Interviewer: A lone tryptophan marks the binding site on our target, the ribosomal processing cysteine protease Prp from Clostridia. The binder is an antibody Fv.

Target: MITVNIVRDKSGFIWQYIVDGHAGYDEAGKDIICAAVTAVAYTGINALMELAGIKSYGLENGYMICSVPTDISPELKEKVSIILETVAVGFKQLELSYGDYVTVLDEEV

Starting design: VH: QITLKESGPTLVKPTQTLTLTCTFSGFSEDDEFAVDSWIRQPPGKALEWLASIVENVPANYNPSLKSRLTVTKDTSKNQVVLTMTNMDPVDTATYYCARRGNGALGYWGQGTLVTVSS VL: DIQMTQSPSSLSTSVGDRVTITCRASQDYNDRLAWYQQKPGKAPKLLIYDATNLQSGVASRFSGSGSGTDFTFTISSLQPEDVATYFCQQSLGNKFTFGQGTKLEIK

Predicted starting complex, target first:
């Protein structure tokens, strides 16, 4: 099971997503569900770096965390919001297609 | 290789604010991406997760304690800092800092006992 | 939230015996179940991660099994230095939930 946590502030702005676990669909390195989730997660990380100039992530075996500093300009925050909402759409589509292997949790803190 | 050490007061009075500092050392280029946590253990009782943090972002908090907790992380100082308000004798515990490794808490500090009493 | 129920709460057995401790999660989330050893007055030590994987530097007599909601920790041949409290832990994102622990004694 892969768990994706999408973390929002009180205004609904996504400031963090976390991808954790293994799908168990197939062997490590052959798991198309893990590959799909990984591609969406890295798209967010790389889009933030290349399009917004933000490098804020952690990586570990079977674990990815992407976080955004809260002290960014309103113009940059708007760009980040589009990027991270797009990533959230991608994770939710994977949950719809592979709900036995991927769970998306959308939380306000 | 990673070393974590908790420091701060060992005795606080009820209603006071506790501040604990976790000092870490090891691979400095990975520290800003690492997930660090505060966990406590009352004497003879189970471990309780308090908070987790990655640098320069709001922490994730235990919902039952969220109103009393603030955690910050600054890798330029090699520190993770816990602030807990309105301390009560039931908060007497050993407080640990820990760092995520292999999907679990792979690295632990030695812990510091904090006693809350008059 | 995930709740972890660990059994038994205490266990007393002889050197060389096989020890089995169980942990049940209230929900099936992922395989991020860990087992820790905590000796009196010491910080916990990670033994098993991802339910079955032995942490580097941990003796091979320790093992883990299970999936979903039911997990088992085993010491194949109990040694005197294994006197400790053992507990499981599940993670969900950056949240951690611990079992209540099993106090293991010899005799």
């Amino acid at each position: 099971m892969i768990t994706v946590n999408i973390v929002r502030d009180k205004s609904g702005f996504i400031w963090q997503y976390i991808v954790d676990g293994h799908a168990g669909y197939d062997e490590a390195g052959k798991d198309i569900i893990c590959a799909a989730v990984t591609a969406v997660a890295y798209t967010g990380i790389n889009a933030l770096m290349e399009l917004a100039g933000i490098k804020s992530y952690g990586l570990e075996n079977g674990y990815m965390i992407c976080s955004v500093p809260t002290d960014i300009s309103p113009e940059l925050k708007e760009k980040v919001s589009i990027i991270l909402e797009t990533v959230a759409v991608g994770f939710k589509q994977l949950e719809l297609s592979y709900g036995d292997y991927v769970t998306v949790l959308d939380e306000e803190v | 290789q990673i070393t974590l050490k908790e420091s701060g007061p060992t005795l606080v009075k009820p209603t006071q604010t506790l501040t604990l500092t976790c000092t870490f050392s090891g691979f400095s280029e990975d520290d800003e991406f690492a997930v660090d946590s505060w966990i406590r253990q009352p004497p003879g009782k189970a471990l309780e997760w308090l908070a987790s943090i990655v640098e320069n972002v709001p922490a994730n908090y235990n919902p039952s304690l969220k109103s009393r907790l603030t955690v910050t992380k600054d890798t330029s100082k090699n520190q993770v800092v816990l602030t807990m308000t309105n301390m009560d004798p039931v908060d007497t515990a050993t407080y640990y800092c820990a760092r995520r490794g292999n999907g679990a808490l792979g690295y632990w500090g030695q812990g510091t006992l904090v006693t809350v009493s008059s | 939230d995930i709740q972890m129920t660990q059994s038994p709460s205490s266990l007393s057995t002889s050197v060389g015996d096989r020890v089995t401790i169980t942990c049940r999660a209230s929900q099936d989330y992922n395989d991020r179940l860990a087992w820790y050893q905590q000796k009196p007055g010491k910080a916990p030590k990670l033994l098993i991660y991802d339910a079955t994987n032995l942490q580097s530097g941990v003796a091979s007599r320790f093992s883990g099994s299970g999936s979903g909601t039911d997990f088992t920790f085993t010491i194949s041949s109990l040694q005197p230095e294994d006197v400790a409290t053992y507990f499981c832990q599940q993670s969900l994102g950056n949240k951690f939930t611990f079992g209540q622990g099993t106090k293991l004694e010899i005799k």

How should I read the comparisons?

Designer: Every structure and every shift in binding is a prediction, with no measurement behind it. Binder residues are marked VH or VL, and the rest are the target's. Numbering is sequential along each chain.

Interviewer: Does VH Asn60 to His make the binder stick better?

Designer: No, predicted binding is worse. In CDR-H2, VH Asn60 hydrogen-bonds to Gln16. The larger ring may fit badly, but the variant has no reliable pose to confirm that.

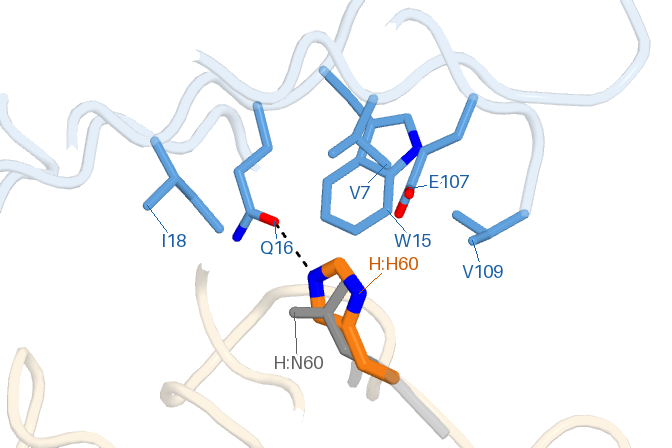
VH Asn60 to His near Trp15 and Gln16, with the old side chain gray, the new orange and target residues blue. Dashes in these pictures mark polar contacts in a single prediction; the discussion ignores those that don't recur across predictions.

Interviewer: How does VH Gly101 to Tyr with VH Gly103 to Glu look?

Designer: Very poor; computed binding deteriorates sharply. In CDR-H3, VH Gly101 grazes Glu60, and the VH Gly103 backbone hydrogen-bonds to it. The new pose is uncertain, but crowding and repulsion between acids are both plausible.

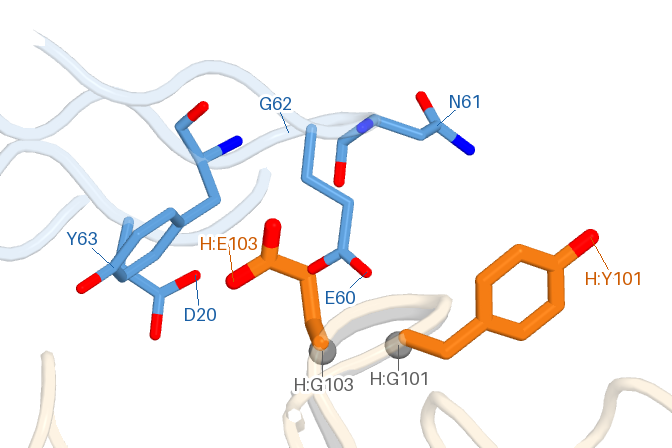
VH Gly101 to Tyr and VH Gly103 to Glu, overlaid on the earlier pose near Glu60.

Interviewer: Does VH Val57 to Lys with VH Arg100 to Ile undermine the running best?

Designer: Yes, severely, by prediction. VH Val57 in CDR-H2 rests against Ser67, while VH Arg100 in CDR-H3 meets Tyr63 and forms salt bridges with Asp20 and Glu60. No dependable pose emerges. Isoleucine cannot supply those bridges, though either substitution could be responsible.

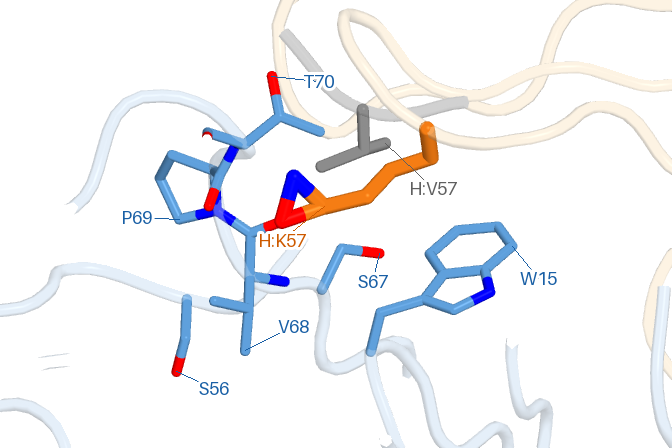
VH Val57 to Lys near Ser67 and Val68.

Interviewer: Compared with the running best, does VH Val54 to Thr with VH Asn56 to Asp improve binding?

Designer: Yes, predicted binding improves greatly, and both CDR-H2 substitutions carry forward. Packing on Ile65 gives way to threonine's light touch on Ile65 and Ser67. The asparagine skims Pro69, whereas aspartate has no steady partner. Elsewhere, VH Phe33 leaves Lys55, and framework VH Lys66 gains a hydrogen bond to the Val109 backbone. These contacts hardly explain so large a gain.

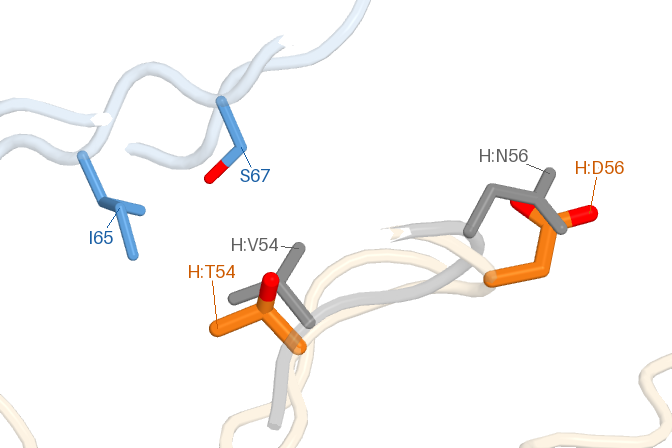
VH Val54 to Thr and VH Asn56 to Asp, with Ile65 and Ser67.

Interviewer: Does VH Val57 to Ser tighten the hold?

Designer: Yes, modelled binding improves, making this the running best. Valine lies against Ser67, Val68 and Pro69; serine instead hydrogen-bonds to the Val68 backbone. A small hydroxyl-bearing side chain probably suits this accessible stretch of backbone.

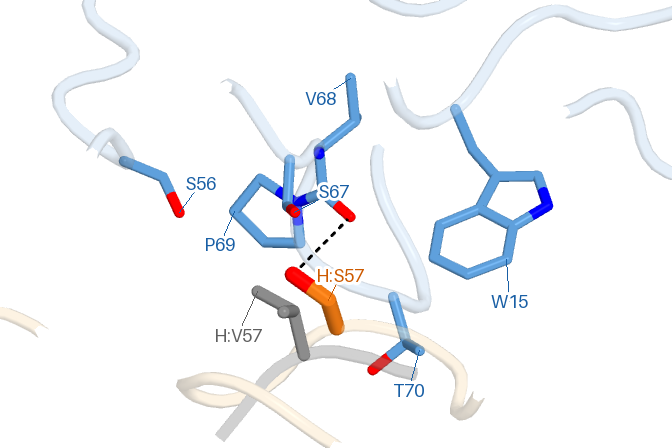
VH Val57 to Ser beside Ser67, Val68 and Pro69.

Interviewer: What is the outlook for VH Ala59 to Tyr with VH Asn60 to Met?

Designer: Poor, with a large predicted loss. Tyrosine, like alanine, only brushes Trp15, and also skims Val109. Methionine trades the Gln16 hydrogen bond for packing against Val7 and Val109. A backbone bond between VH Asp56 and Thr70, present in the running best, disappears, although VH Gly103 gains one to Glu60. Nonpolar contact seems a poor replacement here.

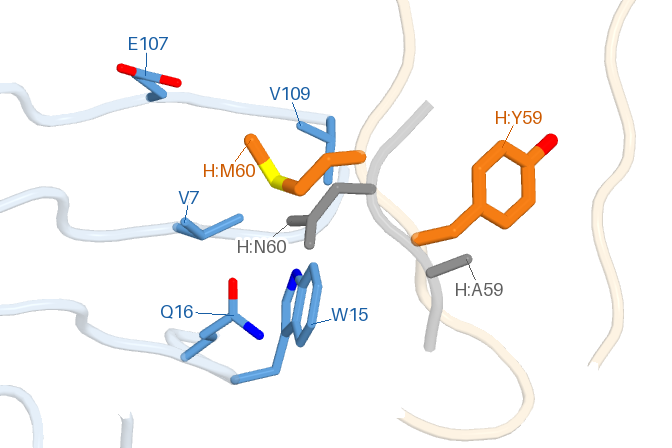
VH Ala59 to Tyr and VH Asn60 to Met near Trp15, Gln16 and Val109.

Interviewer: Does VH Phe33 to Tyr with VH Ser57 to Met set the design back?

Designer: Yes, binding is expected to weaken. In CDR-H1, phenylalanine contacts Tyr57, Gly58 and Ile65; tyrosine covers Gly58 through Glu60 and Tyr63, hydrogen-bonding to Glu60. Methionine reaches Ser56, Tyr57, Ile65 and Ser67 but forfeits the Val68 bond, and VH Asp56 loses its backbone pairing with Thr70. Those losses may outweigh the added packing.

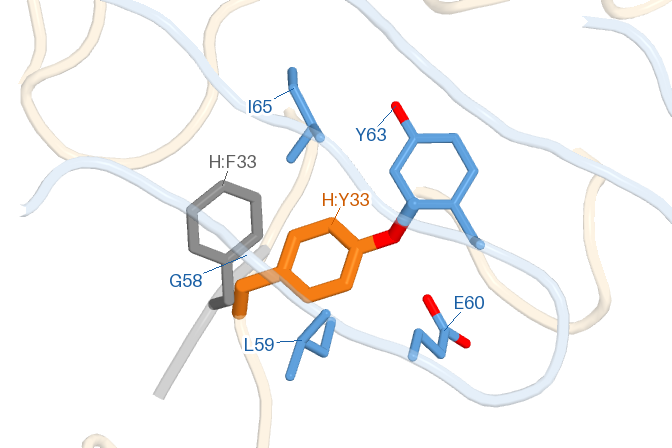
VH Phe33 to Tyr near Glu60 and Tyr63, with the old binder overlaid on the new pose.

Interviewer: Does VH Glu32 to Gln with VH Ser57 to Lys beat the running best?

Designer: No, computed binding declines steeply. VH Glu32 in CDR-H1 has no stable contact to lose, while VH Ser57 holds the Val68 backbone. That casts suspicion on the long, charged lysine, but it is not isolated and the pose is unreliable.

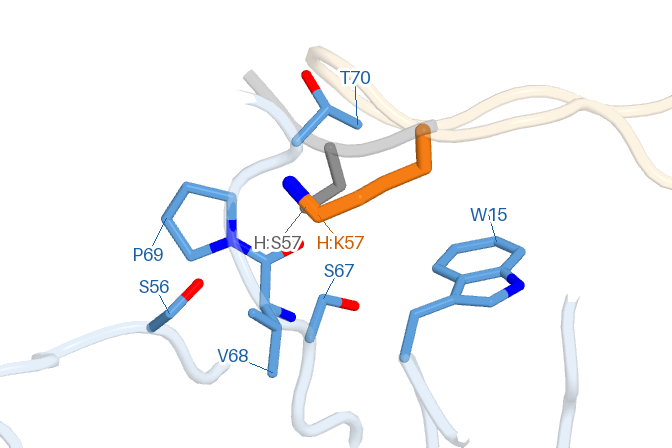
VH Ser57 to Lys near Ser67 and Val68.

Interviewer: Does VH Glu55 to Thr with VH Asp56 to Asn help the binder stick?

Designer: Yes, predicted binding improves, and both are kept. VH position 55 grazes Ser56 either way. The restored asparagine exchanges hydrogen bonds with Thr70 for light contacts around it. VH Val35 and VH Thr54 settle against Ile65, VH Ser57 bonds to Ser67, and VH Phe33 leaves Gly58 and Ile65. Shedding two negative charges may help against this acidic target.

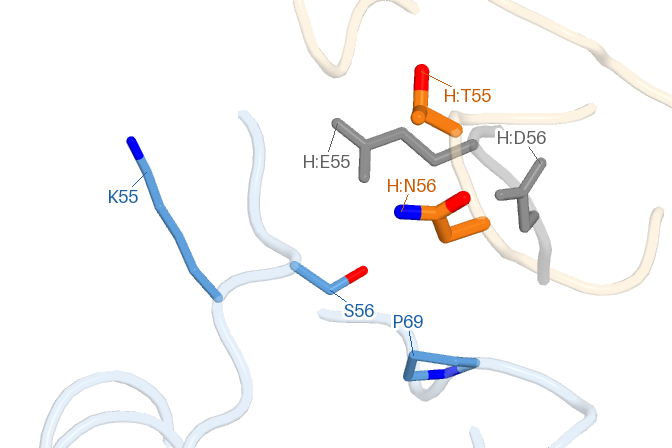
VH Glu55 to Thr and VH Asp56 to Asn near Ser56 and Pro69.

Interviewer: How does VH Thr55 to Tyr look?

Designer: Poor; modelled binding deteriorates. The ring packs against Ser56 and Pro69, and VH Asn56 gains a backbone bond with Thr70. However, VH Val35 loses Ile65, VH Ser57 its Ser67 bond, and VH Arg100 its Asp20 bridge. Accommodating the ring apparently disturbs the wider interface.

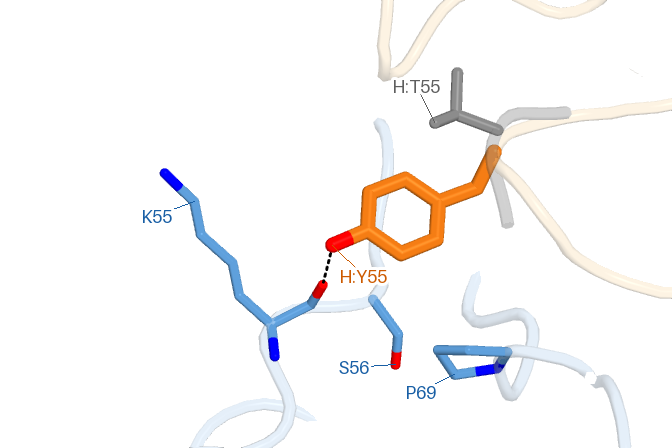
VH Thr55 to Tyr beside Ser56 and Pro69.

Interviewer: Does VL Tyr29 to Ile with VL Arg32 to Tyr undermine the interface?

Designer: Yes, the predicted loss is large. In CDR-L1, VL Tyr29 leans on Leu105, while VL Arg32 pairs with Asp20 and hydrogen-bonds to the Asn61 and Gly62 backbones. Losing that positive charge is a plausible cause, though the variant has no trustworthy pose.

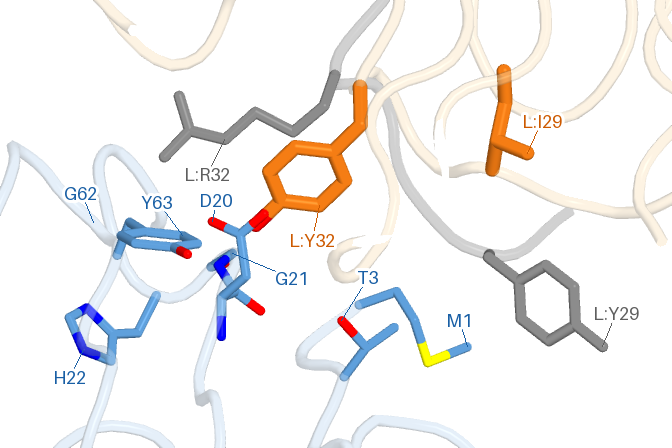
VL Tyr29 to Ile and VL Arg32 to Tyr, overlaid on the earlier pose near Asp20 and Gly62.

Interviewer: Is VH Asn56 to Leu with VL Tyr29 to Asp an improvement on the running best?

Designer: No, expected binding falls sharply. Leucine replaces a polar residue skimming Ser56 and Val68 through Thr70, and aspartate puts charge where a ring meets nonpolar Leu105. Either could hurt; the pose is unresolved.

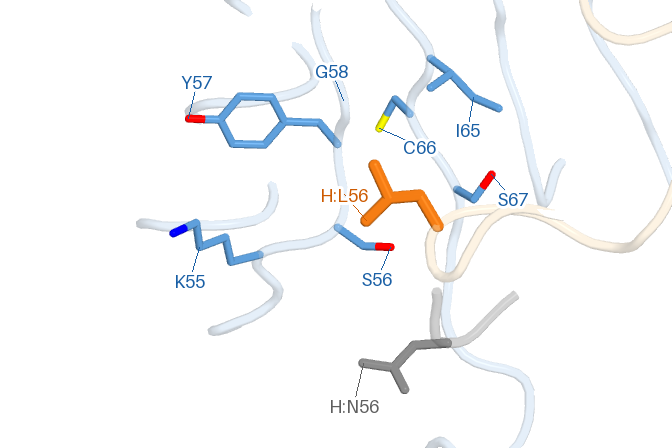
VH Asn56 to Leu, overlaid on the earlier pose near Ser56 and Ser67.

Interviewer: Does VH Phe33 to Trp with VH Asn56 to Leu strengthen binding?

Designer: No, it is predicted to be much weaker. VH Phe33 lies along Lys55, Ser56 and Tyr57, where tryptophan may be too bulky. No convincing pose emerges, and the leucine shared with the previous step is equally suspect.

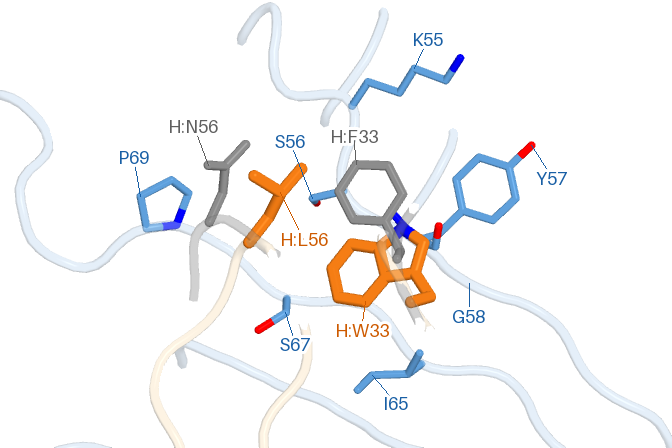
VH Phe33 to Trp and VH Asn56 to Leu near Lys55, Ser56 and Tyr57.

Interviewer: How does VH Pro58 to Phe fare?

Designer: Poorly; computed binding drops. This CDR-H2 proline sits against Trp15 and Thr70. Phenylalanine keeps Trp15 and reaches Ser67 through Pro69, but VH Phe33 shifts off Ser56 and Tyr57, and VH Val35 loses Ile65. Proline's compact, rigid ring probably seats the loop better.

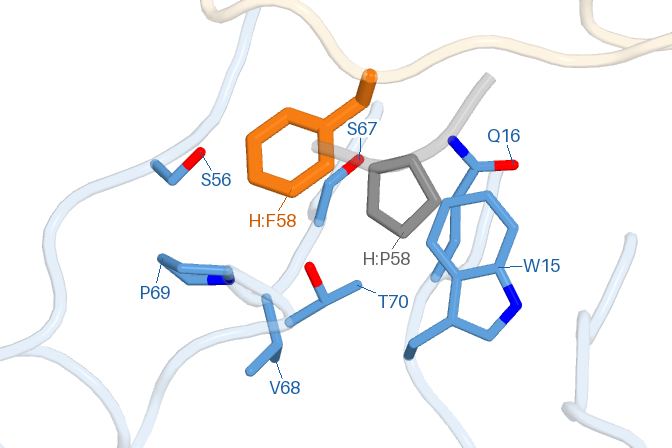
VH Pro58 to Phe near Trp15 and Thr70.

Interviewer: Does VH Asn60 to His undermine the current running best?

Designer: Yes, heavily, by prediction. Histidine keeps the Gln16 hydrogen bond and adds Val7 packing. Despite other new contacts, VH Val35 and VH Thr54 lose Ile65, and VH Ser57 loses its Ser67 bond. The ring may displace its neighbors.

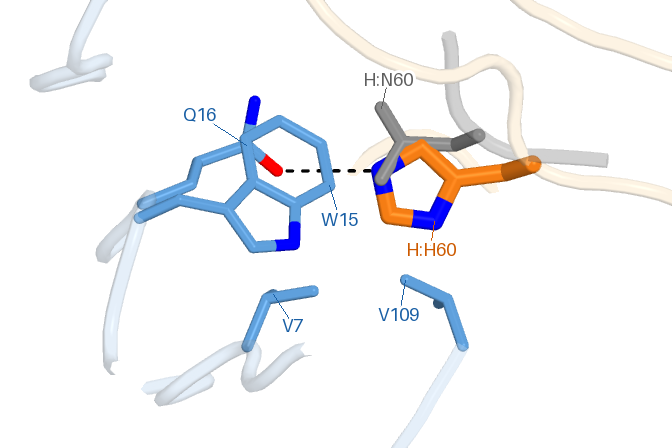
VH Asn60 to His near Val7 and Gln16.

Interviewer: Which design ranks highest overall?

Designer: The one carrying VH Val54 to Thr, VH Glu55 to Thr and VH Val57 to Ser. It has a confident modelled interface and is predicted to bind far better than the start.

Its sequence: VH: QITLKESGPTLVKPTQTLTLTCTFSGFSEDDEFAVDSWIRQPPGKALEWLASITTNSPANYNPSLKSRLTVTKDTSKNQVVLTMTNMDPVDTATYYCARRGNGALGYWGQGTLVTVSS VL: DIQMTQSPSSLSTSVGDRVTITCRASQDYNDRLAWYQQKPGKAPKLLIYDATNLQSGVASRFSGSGSGTDFTFTISSLQPEDVATYFCQQSLGNKFTFGQGTKLEIK

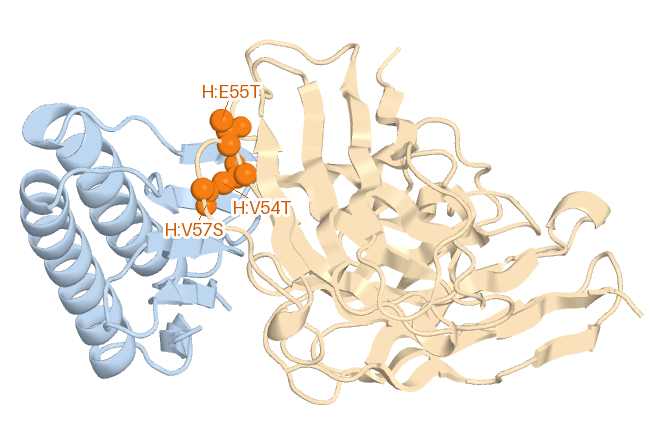
The whole complex, with the target pale blue, the binder pale orange and side chains differing from the start as orange spheres.

Interviewer: What does this target want from a binder?

Designer: The predictions favor keeping positive charges opposite its acids: VH Arg100 at Asp20 and Glu60, and VL Arg32 at Asp20. VL Lys95 likewise pairs with Glu107, though no step tests it. In CDR-H2 they favor compact, neutral side chains: VH Thr54 at Ile65, VH Thr55 near Ser56, VH Ser57 bonding to Ser67, VH Pro58 on Trp15 and VH Asn60 bonding to Gln16.

Paired substitutions suggest, less firmly, retaining the rings of VH Phe33 and VL Tyr29 and the CDR-H3 glycines beside Glu60. Above all, the predictions disfavor extra bulk in CDR-H2, where new local packing repeatedly comes with lost contacts elsewhere.